# Nanobody replacements at the interface with Cmr5

The target is the CRISPR type III-B/RAMP module-associated protein Cmr5, from bacteria.

Target sequence: MQTKSQKYAALIYRQVVGDQVARMNEKSRVKYGSWALRLPYLVRRAGLQQALAYVHARSTKERSEGEEAGLILLDHLAHVLGFSNREALLQQVRTADLRTYMRLTREALAALEWYRRFAQSVLKVDHTVAMDAGSDIR

Starting nanobody, numbered sequentially along the chain: QVQLQESGGGLVQAGGSLRLSCAASGNDFSNLILGWYRQAPGKEREFVAGIVAIYPVYADSVKGRFTISRDNAKNTVYLQMNSLKPEDTAVYYCAAYDTSDDKLYWGQGTQVTVSS

The predicted pose of the binder on its target:
């Protein structure tokens, strides 16, 4: 592997086709894919900390089937970024200095692009997620 | 654009082995993430094995029995299937995700039938 993007592609593909996602029922897999489609947009609009906190909050407060999908995506992203789990990543983004926060944001967006691409092409999750009314640009 | 051609399917007794091959042509092979999926009658297509660069990935149901490999000089991906079981009976599809165009390409499939 020569580039960071190539390393991310390999790690993320392994996660997306791996057993944790493969054993999800269809509803959970669609929720995982939907978060993968939405999260890069959320990061660009609201910043890394707010985007990750939003996914976490939505995924822990919902009691419906598939609520864990968002938490699994956060754990997957944490691992790609070099953290042991989502809690470690969330803690770091809350406390990081500006230089570290900007680096993590760039790295997260680079990784999230692969999650988005694989969600569409490998998981076949359509970009049918409801865009909020303020962000519907096409 | 990627074209994929599978070969090596057939009828085999339980406990036996088969080796599937998939030749790729068209776009640059080095940009392809290669994999094998299978579809049994009445079931949805399911992931079997994949390879990203040198890193193989396997479904739980085939770990330890199946081995994926690639030969970049021959633009070919292989699936060595050992210790075959009747539940491995399916049409096996070669798949390629081309990172240059973000498209997932499929072969036409090859039948694997495992008799008890």
């Amino acid at each position: 592997m020569q580039t960071k993007s190539q390393k991310y592609a390999a790690l993320i593909y392994r996660q997306v086709v791996g057993d944790q996602v493969a054993r999800m029922n269809e509803k959970s897999r669609v929720k995982y894919g939907s978060w993968a489609l939405r999260l890069p947009y959320l990061v660009r609009r609201a910043g890394l900390q707010q985007a990750l906190a939003y996914v976490h909050a939505r995924s822990t407060k919902e009691r419906s089937e598939g609520e864990e999908a968002g938490l699994i995506l956060l754990d997957h992203l944490a691992h790609v970024l070099g953290f042991s789990n989502r809690e470690a990543l969330l803690q770091q983004v809350r406390t990081a200095d500006l230089r570290t926060y900007m680096r993590l944001t760039r790295e997260a967006l680079a990784a999230l692009e692969w999650y988005r691409r694989f969600a569409q092409s490998v998981l076949k999750v359509d970009h049918t997620v409801a865009m909020d009314a303020g962000s519907d640009i096409r | 654009q990627v074209q994929l051609q599978e070969s090596g399917g057939g009828l085999v007794q339980a406990g036996g082995s088969l080796r599937l091959s998939c030749a790729a042509s068209g776009n640059d092979f080095s940009n392809l993430i290669l994999g094998w999926y299978r579809q049994a009658p009445g079931k949805e297509r399911e992931f079997v094995a994949g390879i990203v660069a040198i890193y193989p990935v396997y479904a739980d149901s085939v770990k330890g029995r199946f081995t994926i490999s690639r030969d970049n000089a021959k633009n070919t991906v292989y699936l060595q299937m050992n210790s075959l079981k009747p539940e491995d009976t399916a049409v096996y599809y070669c798949a390629a995700y081309d990172t240059s165009d973000d498209k997932l390409y499929w072969g036409q499939g090859t039948q694997v039938t495992v008799s008890s």

All structures and effects on binding described here are computed predictions, not measurements.

## CDR2 opposite target Tyr13

The first variant, Gly50Ile in CDR2, leaves predicted binding essentially unchanged. The glycine only grazes target Tyr13, whereas isoleucine rests against it and binder Tyr37 gains a hydrogen bond to it. Binder Ile33 and Val52, however, lose contact with the same tyrosine, so gains and losses may cancel. The starting design remains the running best.

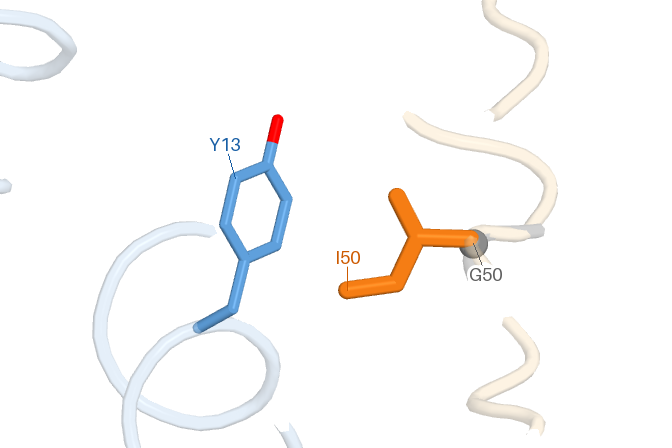
Gly50Ile near target Tyr13, with the old binder laid onto the new pose; in the close-ups, old side chains are gray, new ones orange and target residues blue. Each close-up shows one of several predicted models, with close polar atoms joined by dashes; the discussion ignores those that don't recur across predictions.

At the same position, Gly50Arg is predicted to impair binding severely. No reliable complex emerges, so its contacts cannot be described. Since isoleucine is tolerated, the likely difficulty is fitting a longer, charged side chain beside target Tyr13. Gly50 stays.

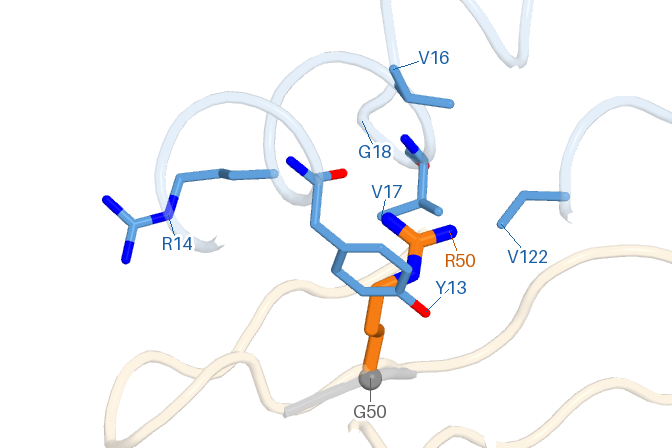
Gly50Arg laid onto the earlier design's pose, with target Tyr13, Arg14, Val16, Val17, Gly18 and Val122.

## CDR3 and CDR2 along the target helices

With Asp102Glu in CDR3, predicted binding is about the same. Aspartate forms a salt bridge with target Arg117 and a backbone hydrogen bond with target Ser121. The longer glutamate pairs with both Arg116 and Arg117 of the target, but loses the hydrogen bond and approaches the like-charged target Glu113. The exchange appears even, and Asp102 is retained.

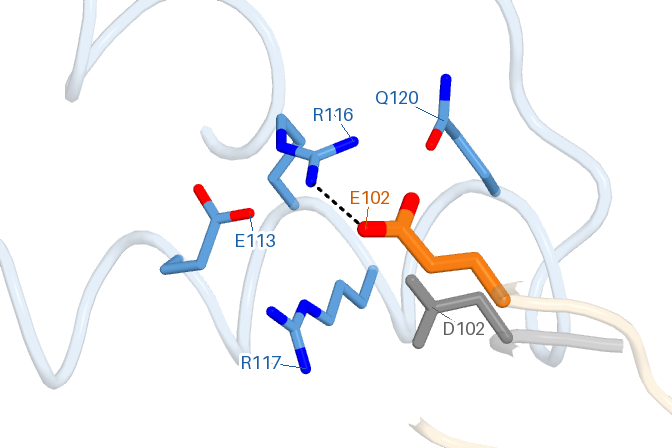
Asp102Glu with target Glu113, Arg116, Arg117 and Gln120.

Thr99Trp, also in CDR3, is far inferior by the score. Threonine lies against target Trp114 and makes a backbone hydrogen bond with target Arg117. The variant cannot be placed with confidence, perhaps because a bulky indole prevents the loop from approaching so closely. It is set aside.

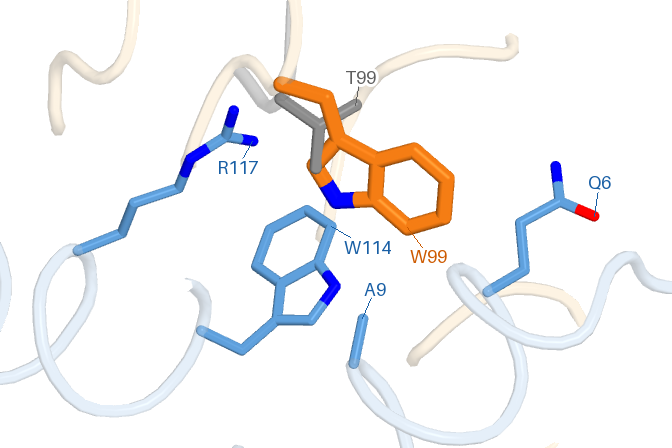
Thr99Trp with target Gln6, Ala9, Trp114 and Arg117.

The CDR2 replacement Val57Ala has no clear effect on predicted binding. Valine touches target Arg14 and Val17, while the shorter alanine reaches only Arg14. The contact with Val17 therefore seems to contribute little, and the running best is unchanged.

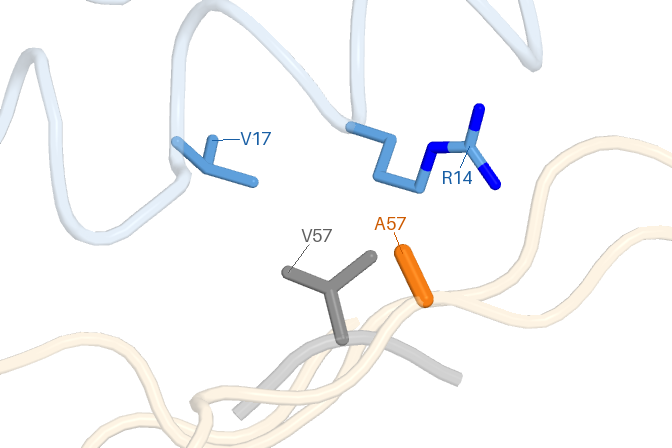
Val57Ala with target Arg14 and Val17.

Predicted binding is reduced by Thr99Arg. The threonine's contacts with target Trp114 and Arg117 give way to an uncertain pose. Like tryptophan, arginine may be too large here, and it would also bring positive charge close to Arg117. Thr99 is kept.

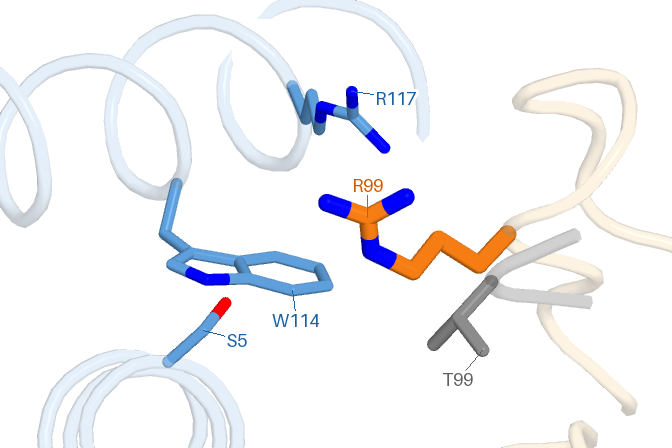
Thr99Arg with target Ser5, Trp114 and Arg117.

The double replacement Pro56Thr/Tyr97Phe is predicted to improve binding. In CDR2, Pro56 only brushes target Arg14, and the threonine makes no persistent contact. In CDR3, Phe97 gives up the tyrosine's hydrogen bond to target Arg117 but keeps its ring against target Phe118 and Ser121.

The pose also shifts: binder Ile33 reaches target Trp114, binder Tyr37 forms a hydrogen bond with target Tyr13, and binder Val52 loses Tyr13 while gaining target Gln6. The hydroxyl at position 97 appears dispensable, but neither replacement can be credited alone. Both enter the new running best.

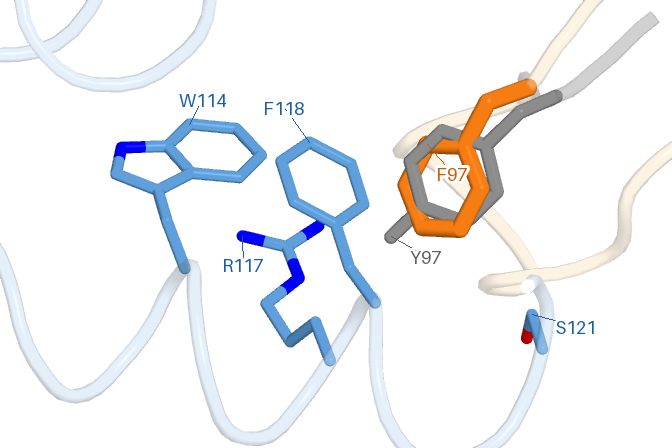
Tyr97Phe with target Trp114, Arg117, Phe118 and Ser121.

## The target's N-terminal region and the surface around its Phe118

Tyr55Arg in CDR2 greatly reduces predicted binding. In the running best, the tyrosine lies across target Thr3, Gln6 and Lys7, whereas the variant has no dependable pose. Arginine removes the aromatic face and would place a positive charge near Lys7, either of which could explain the loss. Tyr55 remains for the next variant.

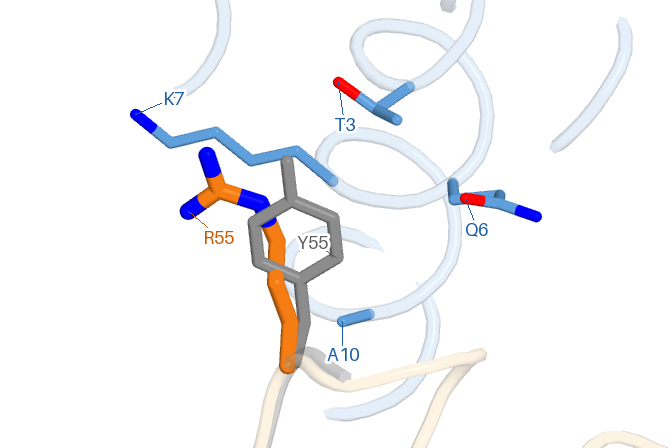
Tyr55Arg laid onto the earlier design's pose, with target Thr3, Gln6, Lys7 and Ala10.

The CDR3 pair Ala95Leu/Asp102Tyr is inferior by the score. Ala95 has no stable target contact, and leucine only skims target Tyr13. Tyr102 meets target Trp114 and Arg117 but forfeits the aspartate's salt bridge and its backbone hydrogen bond to target Ser121. The pose moves, separating binder Tyr37 and Phe47 from Tyr13 while adding contacts elsewhere. Loss of the acid is a plausible cause, although the leucine may contribute. Neither is carried forward.

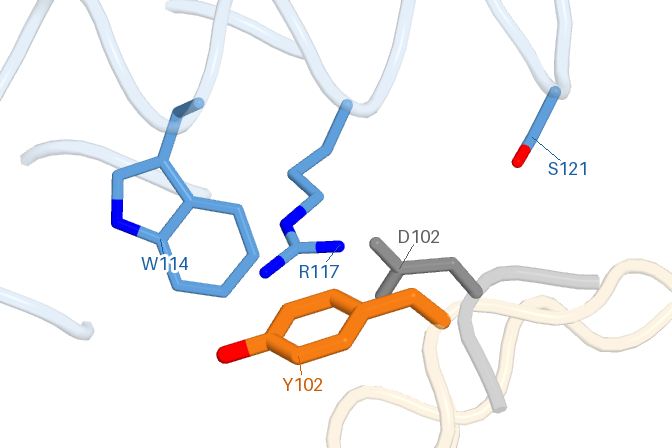
Asp102Tyr with target Trp114, Arg117 and Ser121.

Phe97Trp is predicted to impair binding sharply. Phenylalanine sits against target Phe118 and Ser121, but with tryptophan the model finds no convincing arrangement. Because tyrosine and phenylalanine are both accommodated, the site seems to suit a single ring better than a wider fused pair. Phe97 stays.

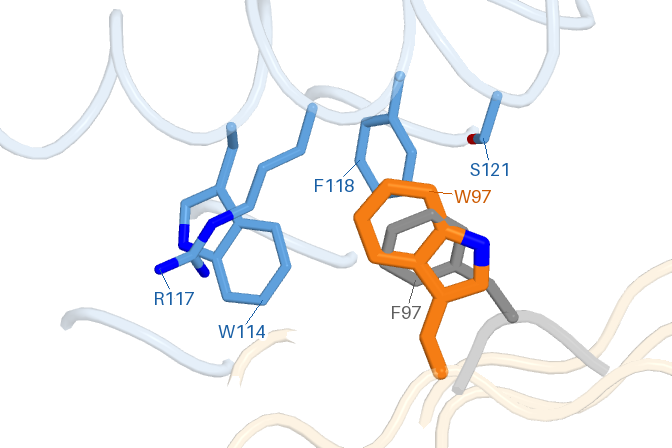
Phe97Trp with target Trp114, Arg117, Phe118 and Ser121.

With Tyr55Trp, predicted binding is improved. Tryptophan keeps the tyrosine's contacts with target Gln6 and Lys7, releases target Thr3, and adds target Gln2 and Ala10. Nearby, binder Val52 and Val57 settle against target Tyr13, although binder Val52 and Ala53 lose Gln6. A broad, uncharged ring probably covers this end of the helix more fully, consistent with the arginine result. This variant becomes the running best.

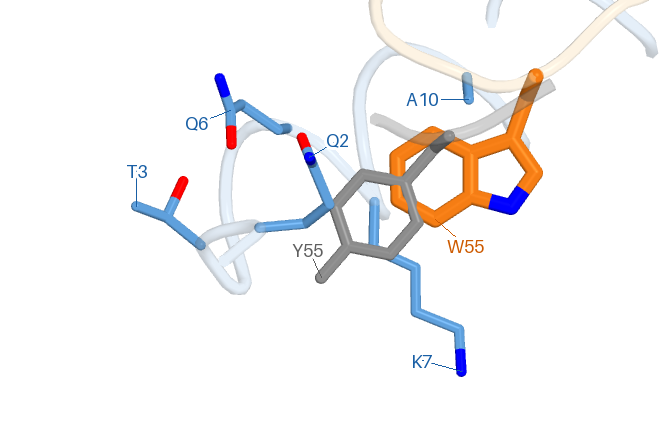
Tyr55Trp with target Gln2, Thr3, Gln6, Lys7 and Ala10.

Val52Ser/Phe97Thr is much inferior by the score. In the running best, CDR2 Val52 contacts target Ala9, Ala10 and Tyr13, and Phe97 contacts target Arg117, Phe118 and Ser121. Small polar side chains at both positions leave the pose unresolved. The loss of nonpolar surface is a likely reason, but the two effects cannot be separated. Neither replacement is kept.

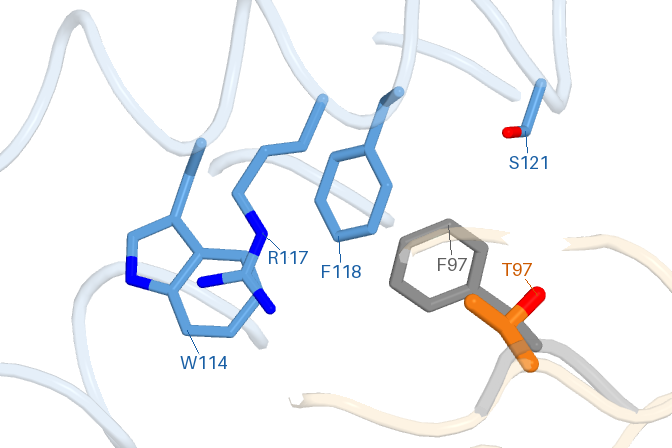
Phe97Thr laid onto the earlier design's pose, with target Trp114, Arg117, Phe118 and Ser121.

A large reduction in predicted binding follows Thr99Ile. Threonine again lies against target Trp114, with its backbone bonded to target Arg117, while the variant yields no trustworthy complex. Isoleucine shares threonine's branching but is somewhat larger and lacks the hydroxyl. Together with tryptophan and arginine, it suggests a need for small size, the hydroxyl, or both. Thr99 is retained.

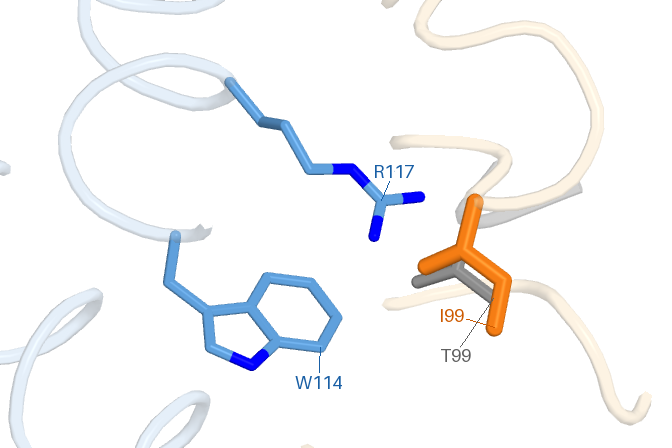
Thr99Ile with target Trp114 and Arg117.

Ala53Tyr in CDR2 is predicted to improve binding substantially. Alanine makes only marginal contact with target Gln2, whereas tyrosine lies against target Gln6, a residue also touched by binder Trp55. Binder Val57 loses its contact with target Tyr13. The added ring may help enclose the glutamine, although the contacts alone do not explain so large a gain. The variant becomes the running best.

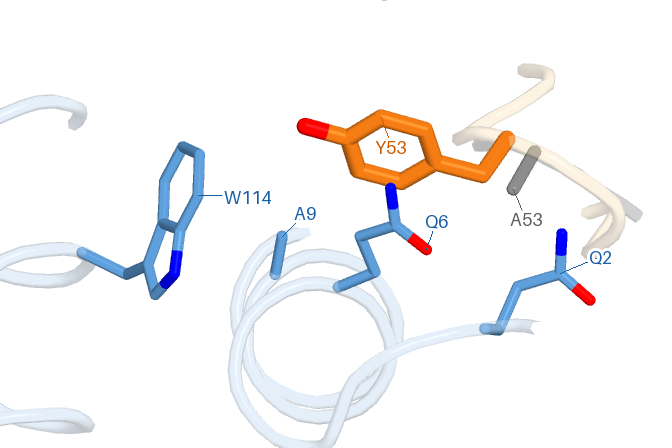
Ala53Tyr with target Gln2, Gln6, Ala9 and Trp114.

At the neighboring position, Val52Trp strongly reduces predicted binding. Valine fits against target Ala9, Ala10 and Tyr13, but the tryptophan variant has no well-defined pose. Those short alanines probably bring the helix too close to leave room for an indole. Val52 stays.

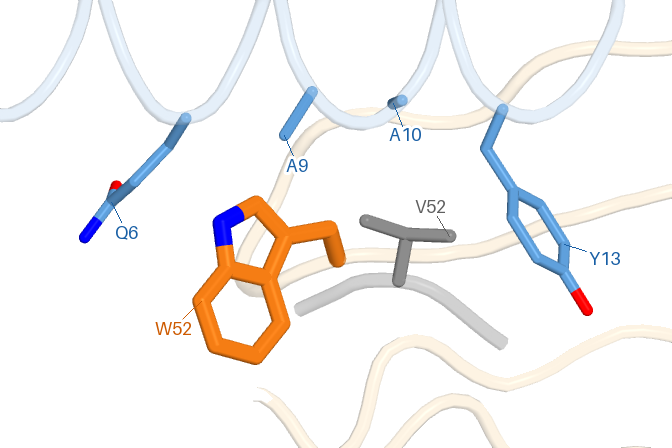
Val52Trp with target Gln6, Ala9, Ala10 and Tyr13.

## The resulting complex

The best design overall carries Ala53Tyr/Tyr55Trp/Pro56Thr/Tyr97Phe. It is far superior to the starting nanobody by the score, and its interface is predicted with confidence. In this model, binder Thr56 also makes a backbone hydrogen bond with target Arg14.

Final sequence: QVQLQESGGGLVQAGGSLRLSCAASGNDFSNLILGWYRQAPGKEREFVAGIVYIWTVYADSVKGRFTISRDNAKNTVYLQMNSLKPEDTAVYYCAAFDTSDDKLYWGQGTQVTVSS

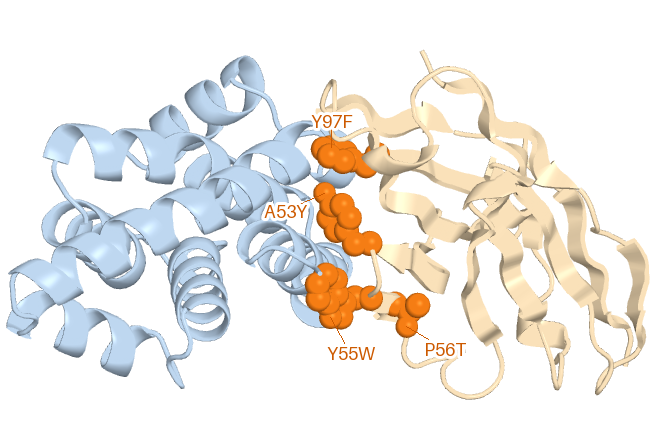
The whole final complex, with the target pale blue, the binder pale orange and the side chains that differ from the start as orange spheres.

## What the predictions favor against Cmr5

Along the target's N-terminal region, the predictions favor large, uncharged aromatic residues at binder positions 53 and 55: tyrosine against target Gln6, and tryptophan across target Gln2, Gln6, Lys7 and Ala10. Binder position 52 appears to need a compact nonpolar side chain such as valine. Target Tyr13 is further surrounded by binder Ile33, Tyr37 and Phe47, which were not varied. Binder position 50 tolerates glycine or isoleucine, and position 57 valine or alanine.

In CDR3, the predictions favor a single aromatic ring at position 97 against target Phe118 and Ser121, threonine at position 99 beside target Trp114, and probably an acid at position 102 to pair with target Arg117. The support for Phe97 over tyrosine, and for Thr56, comes only from their joint introduction.

The replacements to avoid, on these predictions, are arginine at binder positions 50, 55 and 99, tryptophan at 52, 97 and 99, and even isoleucine at 99. Making positions 52 and 97 both small and polar is also disfavored, as is combining Leu95 with Tyr102. Added bulk is favored near the target's N terminus, while the close contacts with its Ala9, Ala10, Trp114 and Phe118 seem to demand side chains of closely matched size.